Client: The target is a PucR C-terminal helix-turn-helix domain-containing protein from Streptomyces, possibly just one domain of it: MPHTTPPIPGEGSAPATLERLLAAVPADVRAVFSARTLRPLLPEHDRTGTLLHTLETFLHHDASWSRTAAALHLHVNTVRYRIHRIEHLTGRDLTRLSHRLDLRAALLCRAGAGEGAA

The starting design is a 74-residue minibinder: RRERRFLRFLDELERELFEDDEEEDEEEIAAKEERLRWIDEHPRSFFDDDEDERLFLRYRPRFQRIRRRLRRRR

How does it sit on the target?

Consultant: Every structure and outcome here comes from computation, not from an assay. The binder's first helix lays F9 against the target's H75, N77 and T78, and L13 and L17 against its Y81. From the same helix, R8 hydrogen bonds to the backbone of target H73, E12 to target T78 and the H75 backbone, and E16 forms a salt bridge with target R82.

In the second helix, K32, R35 and W38 between them cover the target's Y81, H84 and R85. The following loop sets F46 against target N77, R80, Y81 and H84, F47 against N77, and D48 in a salt bridge with R80. The third helix adds a hydrogen bond from D52 to target N77.

Client: What is the verdict on the binder substitution F9H?

Consultant: Detrimental, as predicted against the starting design, our first reference. F9 rests on target H75, N77 and T78, whereas the histidine candidate has no reliable placement. A smaller, more polar ring probably covers that patch less well.

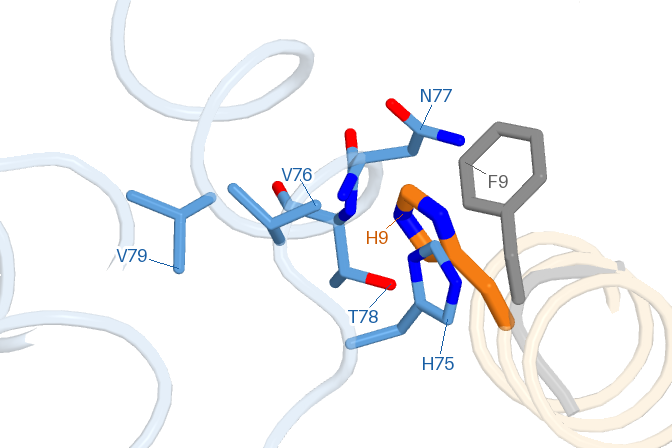
F9H overlaid on the reference pose near target H75, N77 and T78, with the old side chain gray, the new one orange and target residues blue. Dashes in these pictures mark polar contacts in a single prediction; the text follows the consensus of the predictions, so the two can differ.

Client: How is the thermodynamic favourability of binding affected by E12W+E16T?

Consultant: It is predicted to go down. In the reference, E12 hydrogen bonds to target H75 and T78 while E16 pairs with target R82. The candidate has no trustworthy pose. Removing both carboxylates plausibly costs those links, but neither substitution can be blamed alone.

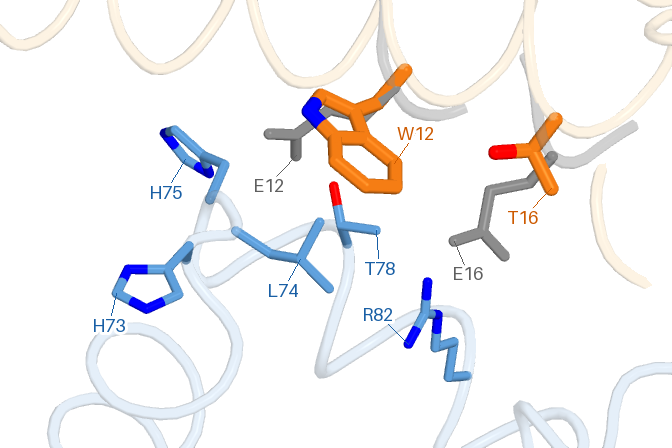
E12W+E16T laid onto the reference pose beside target L74, H75, T78 and R82.

Client: Comment on whether E16K+F47I favours or disfavours binding.

Consultant: It disfavours binding in the prediction, and the docking becomes uncertain. Lysine puts a positive charge where E16 meets target R82, and isoleucine removes the ring that F47 rests on target N77. Repulsion, lost packing or both could be responsible.

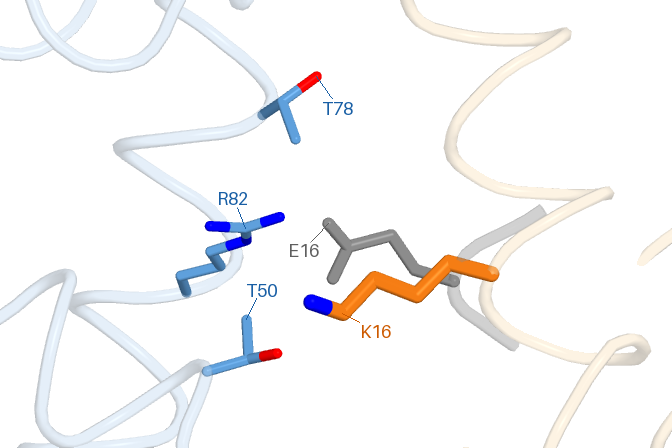
E16K superimposed on the reference pose, with target T50, T78 and R82.

Client: Does the R35P+R67F candidate lose affinity for the target?

Consultant: No, it gains predicted affinity and becomes the reference. R35 lies against target Y81 and H84; P35 keeps both and also reaches R85. Elsewhere, binder E22 gains a salt bridge to target R47, A31 meets target L89, and K32 gains a backbone hydrogen bond with target Y81.

Proline often disrupts helices, but here shedding a long, positive side chain may let the second helix settle against an arginine-rich face. Position 67, in the third helix, has no lasting target contact before or after, though its share of the gain cannot be separated.

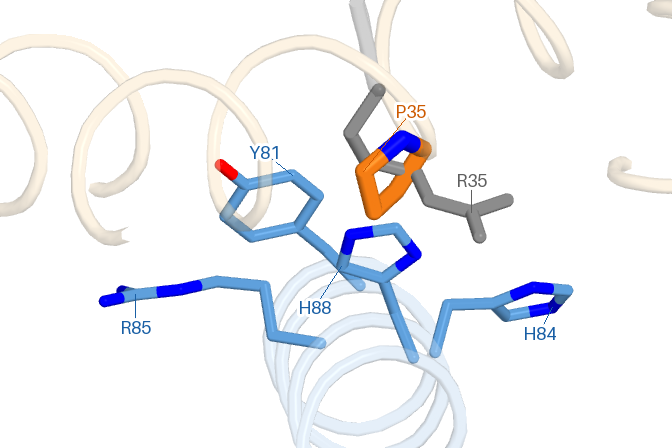
R35P among target Y81, H84, R85 and H88.

Client: Could P43A give the binder a tighter hold?

Consultant: No, a far looser hold is predicted. P43 sits in a loop without a steady target contact, yet the alanine candidate cannot be placed reliably, so contacts do not explain this. Proline's rigidity may help shape the loop that carries binder F46.

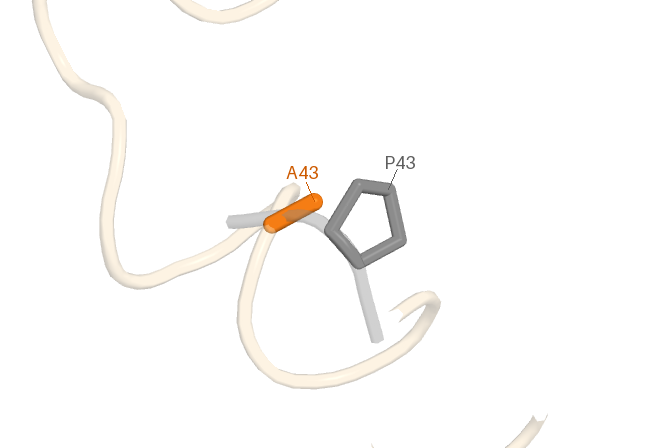
P43A overlaid on the reference pose, with no target residue near enough to draw.

Client: What is the verdict on E12F+E16A?

Consultant: Strongly detrimental, by prediction. In this reference E16 bridges to both target R82 and R85, and E12 still hydrogen bonds to target H75 and T78. Neither new side chain can make such bonds, and no convincing pose emerges. This again suggests that at least one of the two acids matters.

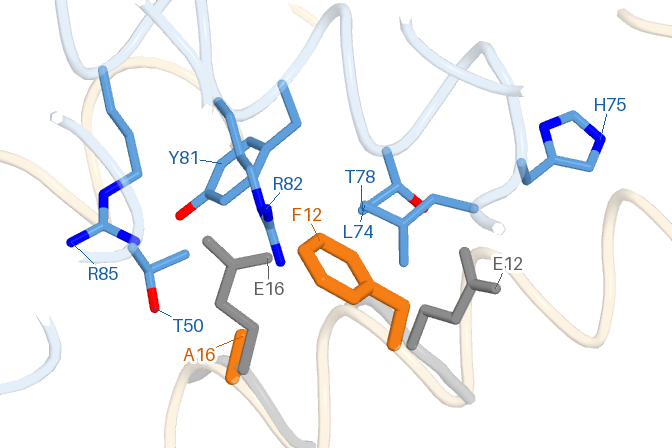
E12F+E16A laid onto the reference pose near target H75, T78, R82 and R85.

Client: What does K32G do to the favourability of binding?

Consultant: Computed favourability falls sharply, leaving no dependable pose. K32 is close to the like charge of target R85, so removing it might look helpful. But it also packs against that arginine and has a backbone hydrogen bond with target Y81. Glycine gives up the packing and may loosen the second helix.

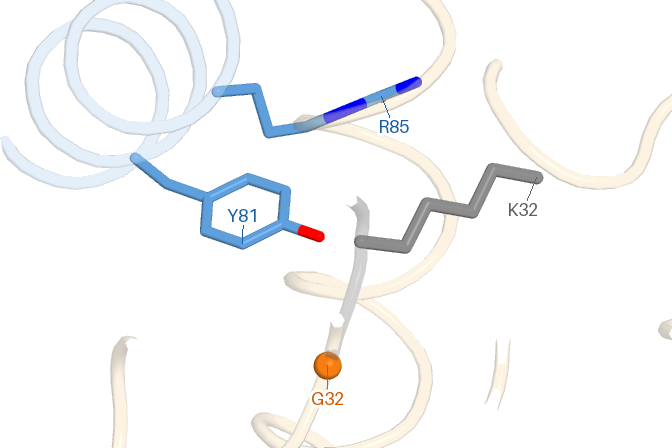
K32G superimposed on the reference pose beside target Y81 and R85.

Client: Does E34D favour or disfavour binding?

Consultant: It is predicted to disfavour binding heavily. E34, in the second helix, leans on target H88, while the aspartate candidate's position is unresolved. Since the charge is unchanged, shorter reach or aspartate's weaker preference for helices may be the cause.

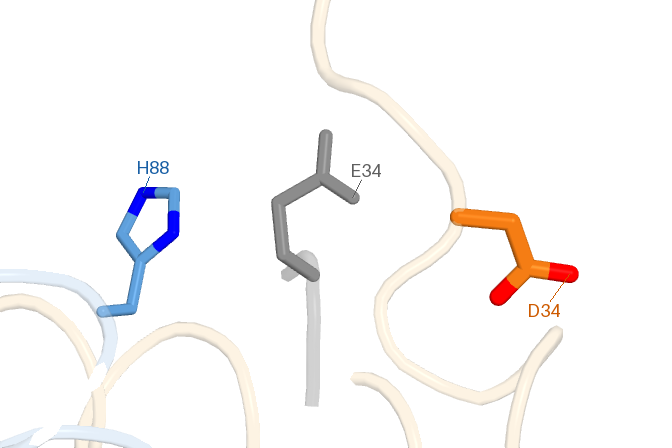
E34D overlaid on the reference pose next to target H88.

Client: Does the F9I+E28D candidate lose affinity?

Consultant: Yes, much of its predicted affinity is lost, along with any clear docking. Isoleucine replaces the flat ring on target H75, N77 and T78 with a branched side chain. E28, in the second helix, only grazes target H45, so F9I is the likelier cause, though this pair alone cannot establish that.

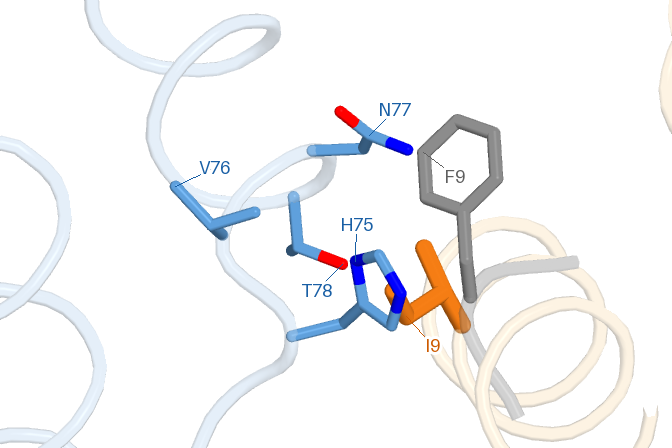
F9I laid onto the reference pose near target H75, N77 and T78.

Client: Could A31P+D48E tighten the hold?

Consultant: No, the modelled hold is much looser, with no credible pose. In the reference, A31 touches target L89 and D48 pairs with target R80. Another proline could distort the second helix, or the longer acid could misalign the salt bridge; their effects are not separated.

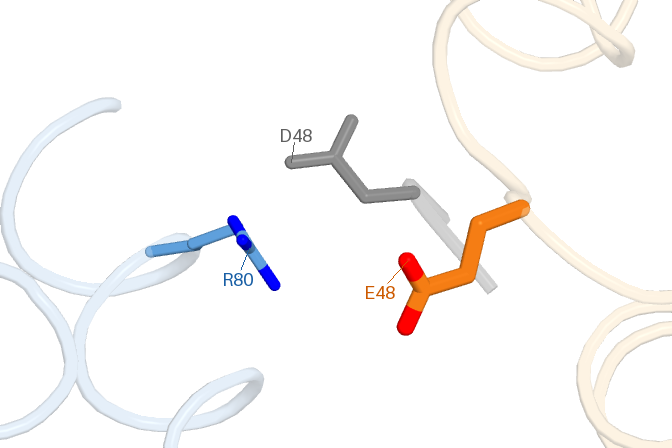
D48E superimposed on the reference pose beside target R80.

Client: And the verdict on L17F?

Consultant: Detrimental in the prediction. F17 sits against target Y81 as L17 does, and binder E34 even gains a hydrogen bond to target H88. The contacts do not account for the decline, although the bulkier ring may fit less comfortably.

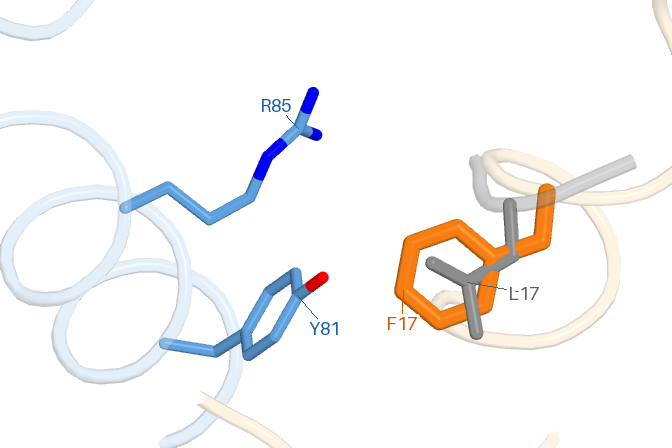
L17F with target Y81 and R85.

Client: How does binding favourability respond to F9Y?

Consultant: It is predicted to drop steeply. Tyrosine keeps the ring that meets target H75, N77 and T78 and adds only a hydroxyl, yet its placement is unreliable. The site may lack either room or a hydrogen-bond partner for that group.

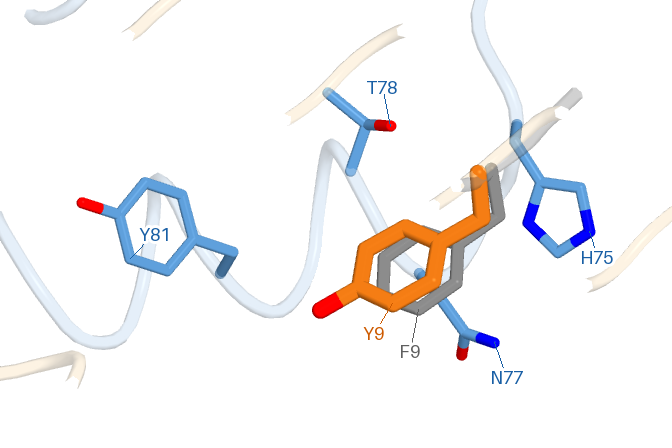
F9Y near target H75, N77, T78 and Y81.

Client: Comment on whether R5E favours or disfavours binding.

Consultant: It favours predicted binding, and joins R35P+R67F in the reference. Either residue at this first-helix position only brushes target H75, but binder E12 now packs against target T78, and D48 against target R80. The direct contact explains little; the charge reversal may suit a target face rich in arginine.

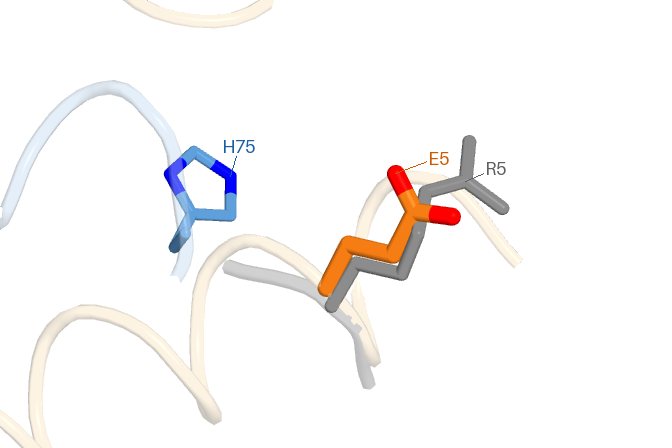
R5E beside target H75.

Client: Does E28D on its own lose affinity?

Consultant: No, predicted affinity is about the same, and the substitution is not carried forward. Both acids make only glancing contact with target H45. That points further to F9I as the trouble in the earlier pair, although the reference now also includes R5E.

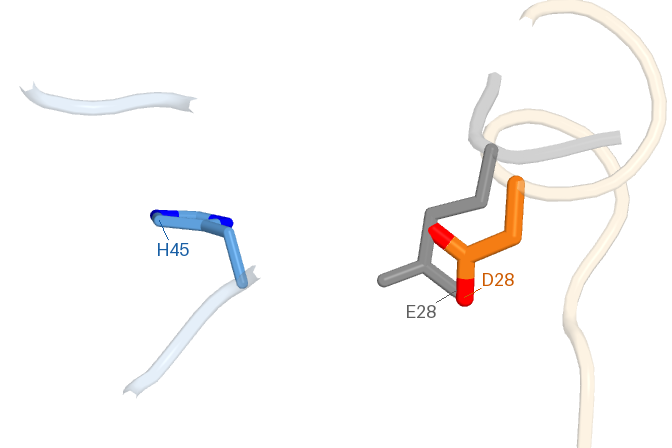
E28D beside target H45.

Client: Could F9N give a tighter hold?

Consultant: No, a far looser one is expected. Asparagine is small and polar, with no ring to spread over target H75, N77 and T78, and the candidate finds no assured pose. Taken with histidine, tyrosine and isoleucine, this suggests the patch prefers phenylalanine's particular shape and nonpolar surface.

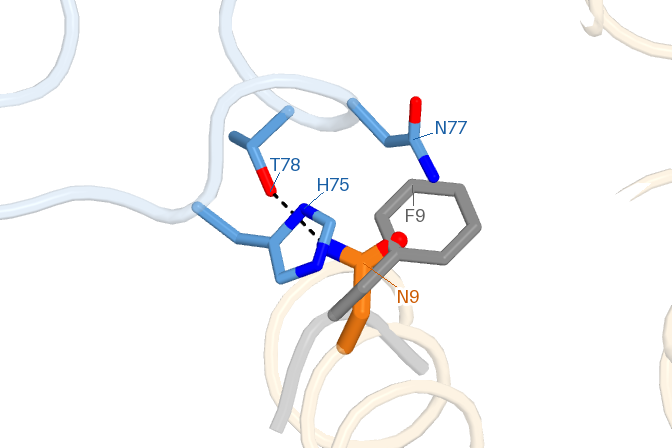
F9N near target H75, N77 and T78.

Client: What is the verdict on E16D?

Consultant: Beneficial, by prediction, so this candidate becomes the reference. E16 packs against target R82 and bridges to R82 and R85; D16 keeps only the R82 salt bridge. Binder D48 also stops packing against target R80. Those losses do not explain a gain, but the shorter acid may pair with R82 while giving up less flexibility.

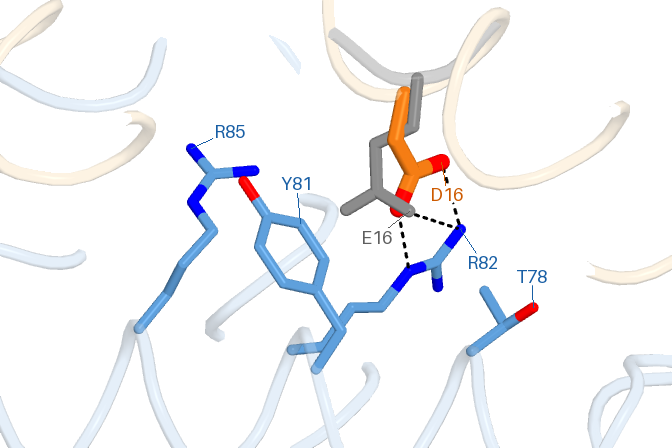
E16D among target T78, Y81, R82 and R85.

Client: How is the favourability of binding affected by A31S+K32A?

Consultant: It goes down greatly in the prediction, and the docking is uncertain. Serine adds polarity where A31 meets target L89, and alanine removes the long chain K32 lays along target R85. Alanine suits helices, so this and K32G together hint that lysine's packing matters, but A31S could also be responsible.

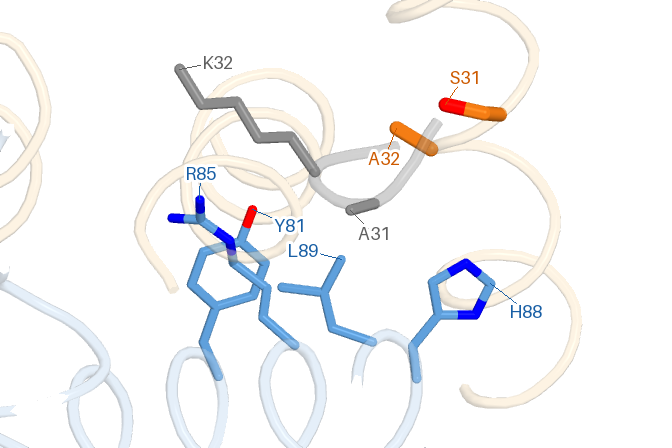
A31S+K32A overlaid on the reference pose near target Y81, R85, H88 and L89.

Client: Which design comes out best overall?

Consultant: The one carrying R5E+E16D+R35P+R67F. Its predicted binding is far better than the starting design's, and its interface is modelled with confidence. Its sequence is: RREREFLRFLDELERDLFEDDEEEDEEEIAAKEEPLRWIDEHPRSFFDDDEDERLFLRYRPRFQRIFRRLRRRR

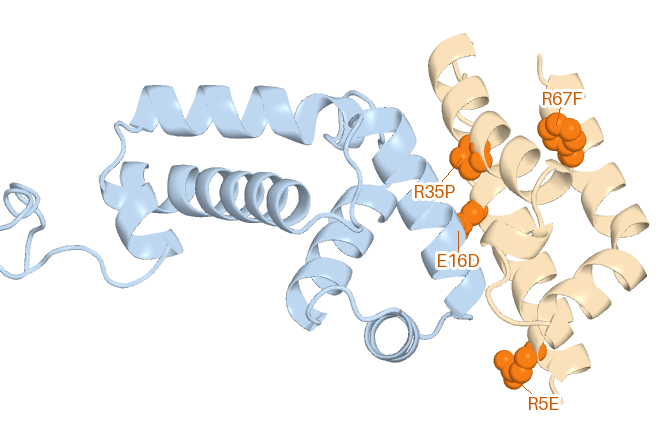
The whole final complex, with the target pale blue, the binder pale orange and side chains that differ from the start as orange spheres.

Client: So what does this target want from a binder?

Consultant: The predictions favour acidic groups around a closely fitted nonpolar centre. On the binder's first helix, that means phenylalanine at 9 for target H75, N77 and T78, leucine over phenylalanine at 17 for target Y81, and aspartate at 16 for target R82. Glutamate does better than arginine at 5. E12 supplies hydrogen bonds that look worth keeping, though it is only ever changed alongside position 16.

On the second helix, they favour A31, K32, E34 and P35 against the target's Y81, H84, R85, H88 and L89, with P35 supported only in company with F67. In the next loop they favour proline at 43. Binder R8, L13, L36, W38, F46, F47 and D52 also line the interface, as do D20 and E22 at target R47, but none is examined alone.

The predictions argue against replacing F9, stripping the acids from 12 and 16 together, putting glycine at 32, or assuming that a residue without contacts is dispensable. They also favour judging conservative substitutions site by site: glutamate to aspartate helps at 16, changes little at 28 and costs heavily at 34.